The target, ribose 1,5-bisphosphate phosphokinase PhnN from Devosia: MLVLVVGPSGAGKDTLINAAKAALAGDDRFVFPRRVVTRAAIAALEDHESVTPEEFALQAANGAYALSWEAHGLSYGLPASIRDDIGAGRVVVMNGSRAMVGAARDAFPGMAVVVIEATPQVRAQRLAGRGRETAAEIAGRLAREVPADIPDAISVDNSGAVDDGISRFLAILRAFPGN

The starting design, a 64-residue minibinder: SLKLIIREIKIALFVLKEEDPELQKKALRFNIEFAKREIAKVKDPEDRKRLEEFLEWAESELAQ

Computed backbone of the complex, before any changes:
Amino acid sequence: MLVLVVGPSGAGKDTLINAAKAALAGDDRFVFPRRVVTRAAIAALEDHESVTPEEFALQAANGAYALSWEAHGLSYGLPASIRDDIGAGRVVVMNGSRAMVGAARDAFPGMAVVVIEATPQVRAQRLAGRGRETAAEIAGRLAREVPADIPDAISVDNSGAVDDGISRFLAILRAFPGN
Amino acid sequence: SLKLIIREIKIALFVLKEEDPELQKKALRFNIEFAKREIAKVKDPEDRKRLEEFLEWAESELAQ
């Protein structure tokens, strides 16, 4: 089954995914594939299966992606290999975005969406140090955000100690029906 | 096997109940919907029986 992991900046999504990938490395029920992202010629984008827009279009036309979408001027693809992993009954865990949830549910009706959440205060503290704003100023901006509600999503609270968030995330992944 | 998968899911849900009861309820609801979908597709009578028993157990757990 497909598990999309989504979450706002500062919630700790990548920390939890990386910890789960390490903890489950010996468990072949779980697969952590990389998504493919287009990038401009000069990119500071993380995480990594980067292609040009032209390469993306060619790869999509050749059936390389089980799902593709666009957000913020970039194209994203889930590798076609995930269909084989899902068909074998594996739990496929992928970094996702809110923008792709609708298309993913249409393509994979039995999938789960896991939302990594943290309070504006915790997110602001984790984001502090990128600019001149204090954690309090950042928290004020984050508190004014309108939450995007994702129907039937499973929310994992990561406002406390990171080890507690990791434990919750691992427990929910292990509770999913995988082969 | 389906029997082993169900056992592993129940163990994970037991651990989750101790760590985060609200998250455990969300996982139960997901597994209830998954079981209903699999029951509609399954052809093996033994697997259907296991899924029906799991569904009843999960609904009972959620009601607590």

The site centred on the target's C-terminal helix and tail, from Ser167 to Asn179, and on neighbouring strand residues including Met1, Ala112 and Ile154. Two binder helices covered this largely nonpolar surface, while Asp20, in the loop between them, formed a salt bridge with target Arg168. All structures and binding effects described here were computed, and none was measured. Each trial was built on and compared with the reference, meaning the best design up to that point.

Trial 1 changed leucine 23 to phenylalanine, which left predicted affinity far lower. On the binder's second helix, Leu23 had rested against target Val156 and Ile172. The variant had no reliable pose, so it was only an inference that a rigid ring fitted this spot poorly.

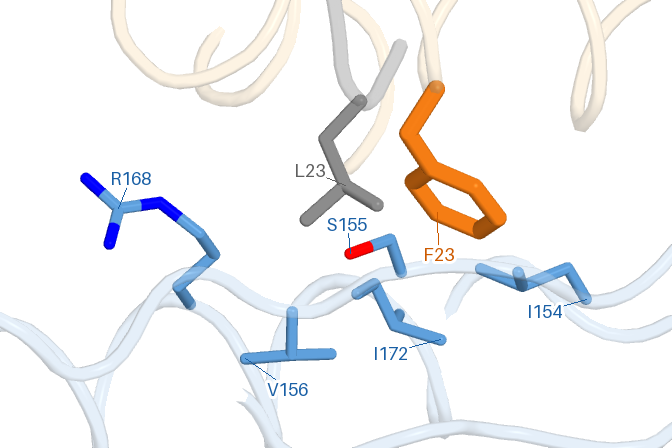
Leucine 23 to phenylalanine, with the old side chain in gray, the new one in orange, and target residues including Ile154, Val156 and Ile172 in blue. Here and below, any dashes link polar atoms that lie close in one sampled model; the description keeps to bonds found in a majority of the models.

In trial 2, isoleucine 9 to tyrosine, modelled affinity declined sharply. Ile9, on the binder's first helix, had lain against target Ala175, Phe176 and Pro177. The longer, partly polar tyrosine may have crowded that stretch, but no dependable complex emerged to show it.

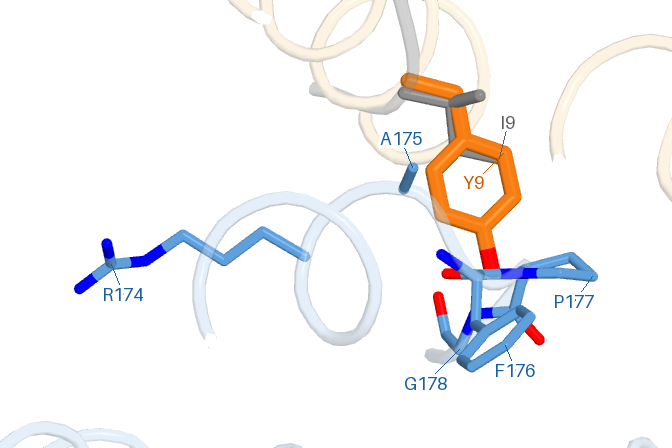
Isoleucine 9 to tyrosine, overlaid on the reference pose beside target Arg174 through Gly178.

Trial 3, asparagine 31 to isoleucine, was predicted to destabilize the complex severely. From the second helix, binder Asn31 had hydrogen-bonded to the backbone of target Ala175. An isoleucine side chain cannot make that bond, which may explain why the variant could not be placed with confidence.

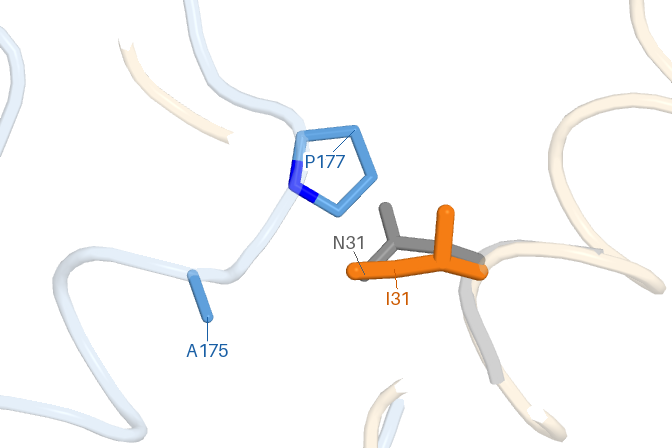
Asparagine 31 to isoleucine, overlaid on the reference pose beside target Ala175 and Pro177.

Trial 4 combined glutamate 8 to leucine with alanine 35 to valine, and the computed binding outlook was about neutral. Binder Glu8 had grazed target Arg29 and Arg174, whereas Leu8 brushed target Ala135 in a different pose. Position 35 made no lasting contact in either form. Neither mutation was kept, and the starting design remained the reference.

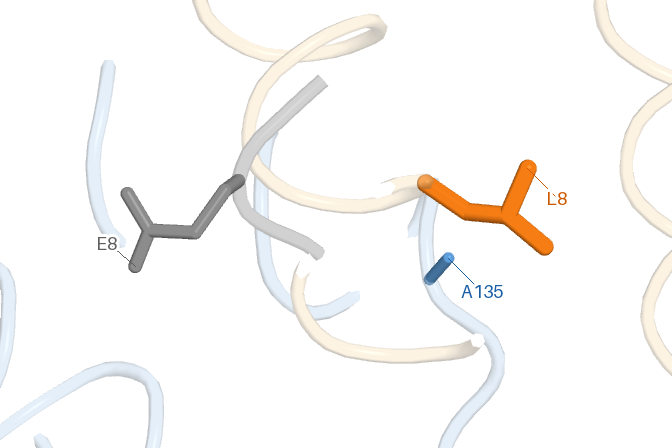
Glutamate 8 to leucine near target Ala135, with the old binder overlaid on the new pose.

Trial 5 paired alanine 27 to leucine with glutamate 33 to arginine, and the variant was modelled as a stronger binder. Ala27, on the binder's second helix, had scarcely reached target Ile172 and Ala175, but leucine packed against target Ile154, Ile172 and Phe176. Position 33 had no steady contact before or after. Binder Leu23 traded target Val156 for Arg168, and binder Glu19 and Lys26 lost their contacts with target Ser167 and Ile154, respectively. Filling a hydrophobic gap seemed the likeliest benefit, although this trial could not separate the mutations. Both entered the reference.

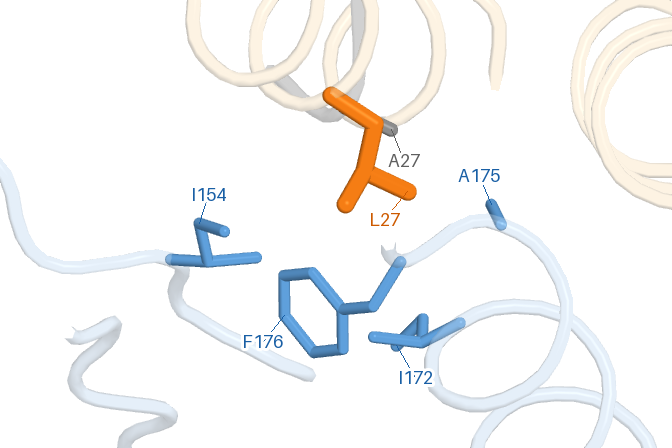
Alanine 27 to leucine, with target Ile154, Ile172, Ala175 and Phe176.

Trial 6, phenylalanine 30 to tyrosine, was predicted to benefit binding. This second-helix ring stayed against target Met1, Ala112, Phe176 and Pro177, while leaving Met111. Binder Lys26 gained a hydrogen bond to the backbone of target Ala153, and binder Leu23 reached target Ile154. However, binder Ile9 lost its packing, and binder Glu8 approached the like charge of target Asp27. The new hydroxyl showed no bond of its own, so the gain may have come from a small reseating. Tyr30 was carried forward.

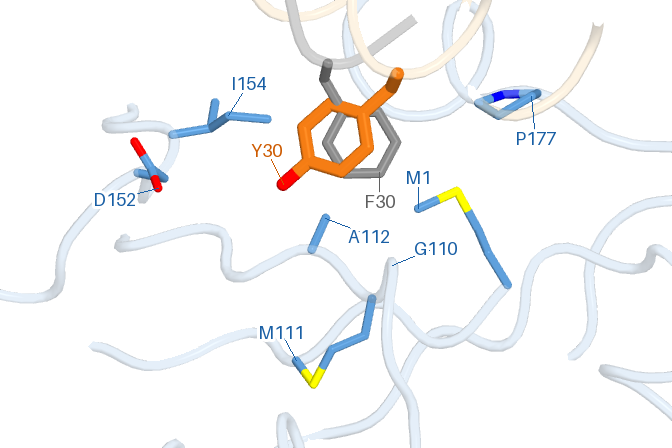
Phenylalanine 30 to tyrosine, with target residues including Met1, Met111, Ala112 and Pro177.

Trial 7, lysine 26 to alanine, left computed affinity much lower. The second-helix lysine had both bonded to the backbone of target Ala153 and lain along target Ile154, jobs suited to an amine on a long hydrocarbon stem. Alanine did neither. Some restored packing by binder Ile9, and a hydrogen bond from binder Tyr30 to the backbone of target Gly110, apparently could not compensate.

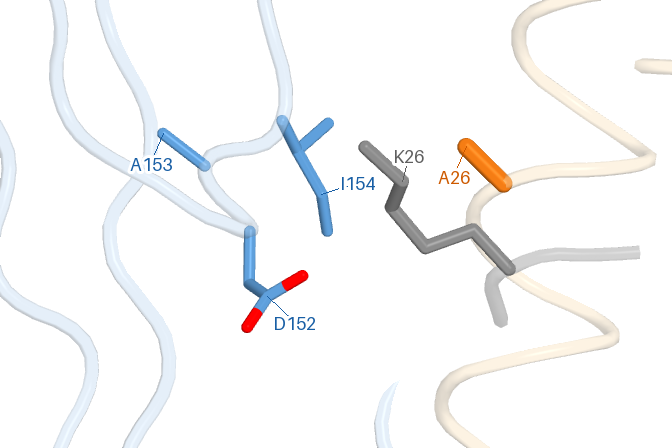
Lysine 26 to alanine, with target Asp152, Ala153 and Ile154.

With leucine 27 to phenylalanine in trial 8, predicted affinity fell steeply. In the current reference, the leucine touched target Ala175 and Phe176, and the ring added Ile154 and Ile172. Yet binder Leu13 and Leu16 lost their packing on target Ala175 and Ile172, respectively, and binder Lys26 moved its backbone bond from target Ala153 to Asp152. The extra bulk probably made local contacts at its neighbours' expense.

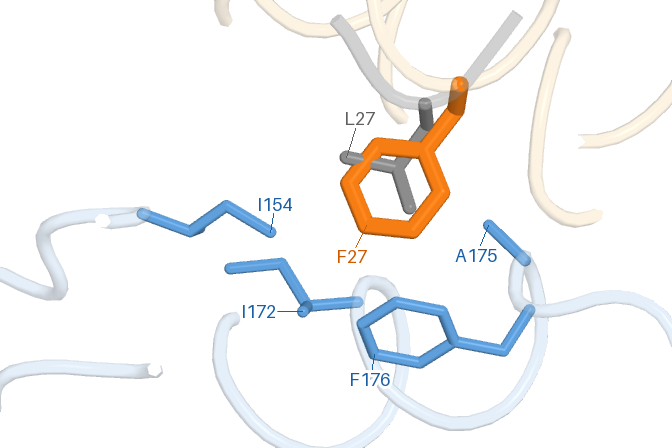
Leucine 27 to phenylalanine, with target Ile154, Ile172, Ala175 and Phe176.

Trial 9, tyrosine 30 to glutamine, greatly destabilized the modelled complex. No trustworthy pose remained. A flexible, polar amide was presumably a poor substitute for the broad aromatic face that had covered target Met1, Ala112, Phe176 and Pro177.

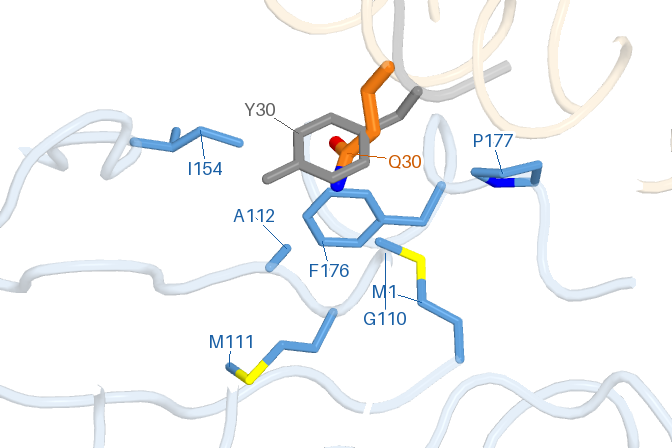
Tyrosine 30 to glutamine, with target residues including Met1, Ala112, Phe176 and Pro177.

For trial 10, lysine 26 to serine, the predicted binding outlook was strongly negative. Serine held neither Ala153 nor Ile154 of the target. Binder Ile9 regained its packing, but binder Ile5 left target Arg29 and binder Leu23 left target Ile154. Together with the alanine result, this suggested that the position needed reach, which a short polar group could not supply.

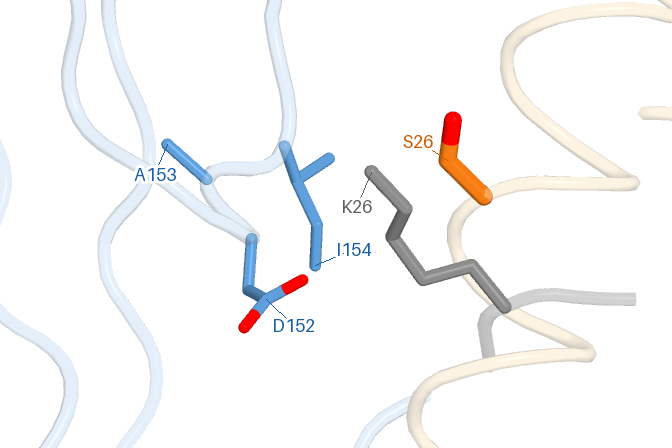
Lysine 26 to serine, with target Asp152, Ala153 and Ile154.

The variant in trial 11, aspartate 20 to glutamate, was modelled as a weaker binder. The loop's salt bridge to target Arg168 survived. Elsewhere, binder Ile5 lost target Asn179, and binder Tyr30 exchanged target Pro177 for Ile154. The extra methylene may have nudged the binder, though the local contact did not explain the decline.

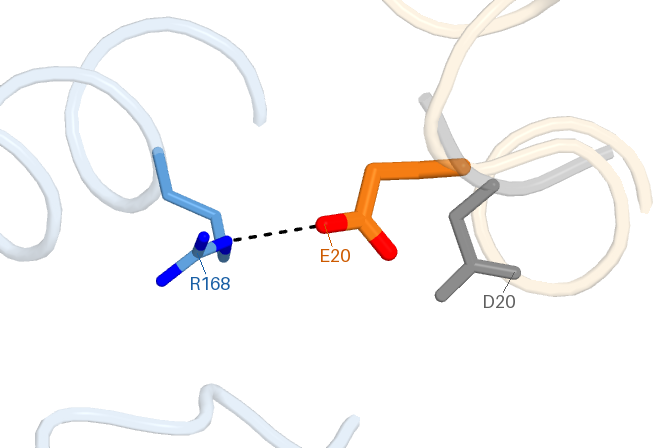
Aspartate 20 to glutamate, with target Arg168.

Trial 12, phenylalanine 34 to histidine, was computed to help binding relative to the reference. On the second helix, phenylalanine had covered target Pro177 and Gly178. Histidine kept the proline contact and hydrogen-bonded to target Asn179. Binder Ile5, Ile9 and Glu38 also gained packing on target Gly178, Pro177 and Asn179, respectively. A smaller ring with polar nitrogens seemed to suit the end of the target's tail, and His34 joined the reference.

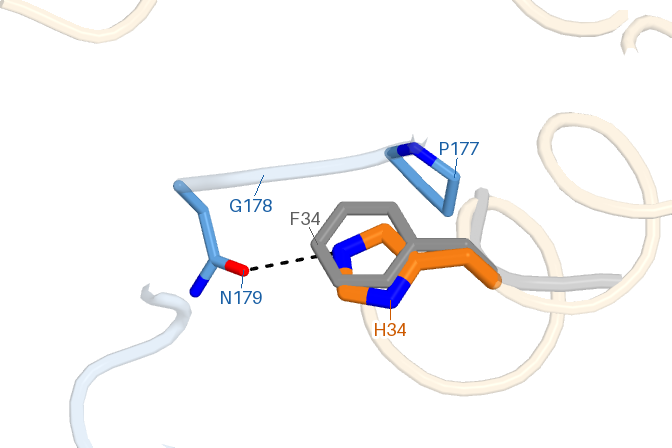
Phenylalanine 34 to histidine, with target Pro177, Gly178 and Asn179.

Trial 13, histidine 34 to tryptophan, left expected affinity lower. Tryptophan lay against target Pro177 and Gly178, as phenylalanine had, but the hydrogen bond to target Asn179 disappeared, along with binder Glu38's bonding and packing there. This supported the idea that polar contacts mattered more here than ring area.

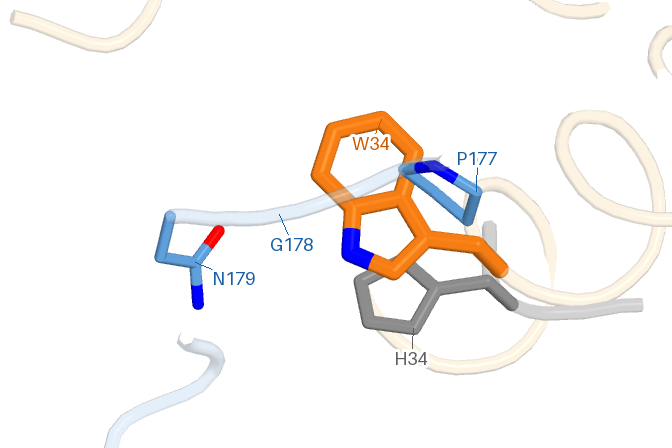
Histidine 34 to tryptophan, with target Pro177, Gly178 and Asn179.

In trial 14, leucine 27 to alanine, modelled affinity dropped a long way. Alanine only skimmed target Ile172 and Ala175, and binder Ile5, Ile9 and Leu23 each lost some packing. Because binder Arg33 stayed in place, this reversal isolated the leucine's contribution and suggested that it had driven the gain in trial 5.

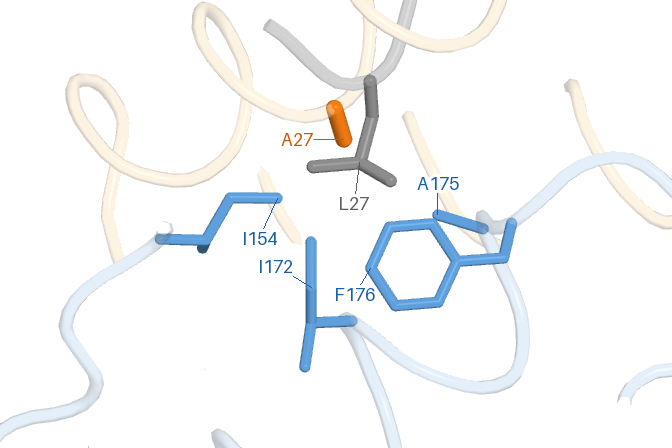
Leucine 27 to alanine, with target Ile154, Ile172, Ala175 and Phe176.

Trial 15 made lysine 26 to phenylalanine and tyrosine 30 to tryptophan together, and the pair was predicted to destabilize the complex badly. Binder Phe26 still touched target Ile154 but could not bond to the Ala153 backbone. Binder Trp30 kept the tyrosine's partners and added target Met111. Along the tail, binder His34 lost its bond to target Asn179, and binder Ile5 and Asn31 lost packing. The missing bonds, the added bulk or both could have been responsible, so neither mutation could be blamed alone.

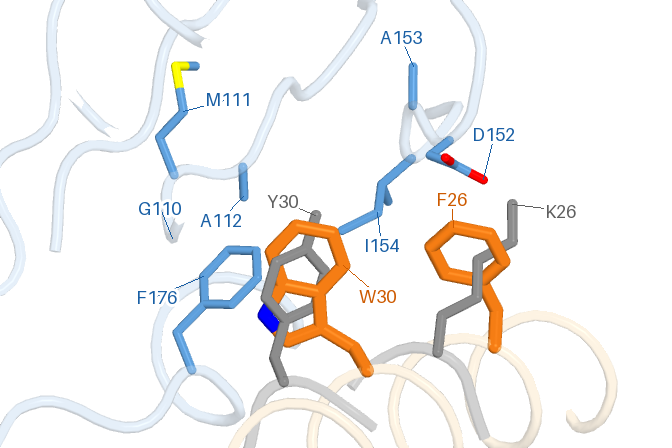
Lysine 26 to phenylalanine and tyrosine 30 to tryptophan, with target residues including Met111, Ala112, Ala153, Ile154 and Phe176.

For trial 16, leucine 23 to glutamate, the computed binding outlook was very poor. Leucine had sat against target Ile154 and Ile172, where a carboxylate would probably be costly to bury. The variant gave no reliable pose in which to check that explanation.

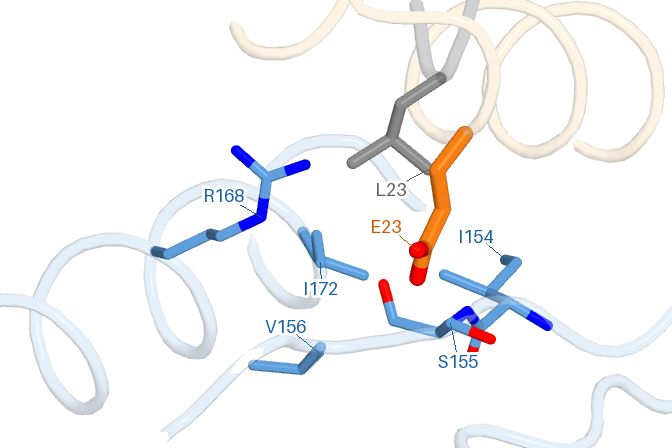
Leucine 23 to glutamate, overlaid on the reference pose beside target residues including Ile154, Arg168 and Ile172.

The best design overall was the one from trial 12: SLKLIIREIKIALFVLKEEDPELQKKLLRYNIRHAKREIAKVKDPEDRKRLEEFLEWAESELAQ

It carried alanine 27 to leucine, phenylalanine 30 to tyrosine, glutamate 33 to arginine and phenylalanine 34 to histidine. It was predicted to bind far better than the start, with a confidently modelled interface.

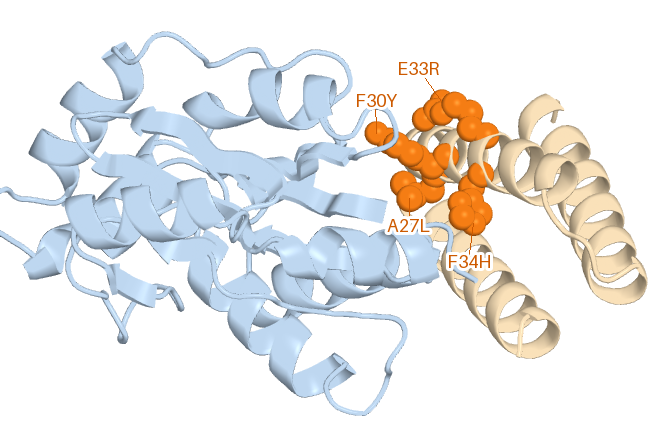
The whole final complex, with the target in pale blue, the binder in pale orange, and side chains that differ from the start as orange spheres.

Against this target, the predictions favored a closely sized hydrophobic centre on the binder's second helix. That meant leucines at 23 and 27 facing target Ile154, Ile172, Ala175 and Phe176, and an aromatic ring at 30, preferably tyrosine, over target Met1, Ala112, Phe176 and Pro177. On the first helix, binder Ile5, Ile9, Ala12, Leu13 and Leu16 extended the nonpolar face. Around it, the preferred polar residues were binder Asp20 for target Arg168, binder Lys26 and Asn31 for the backbone of target Ala153 and Ala175, and binder His34, alongside Glu38, for target Asn179.

The predictions disfavored oversized replacements (tyrosine at 9, phenylalanine at 23 or 27, tryptophan at 34), short side chains at 26 or 27, and glutamate at 23 or glutamine at 30 in the nonpolar centre. They also argued against lengthening the acid at 20 or giving up the hydrogen-bonding amide at 31.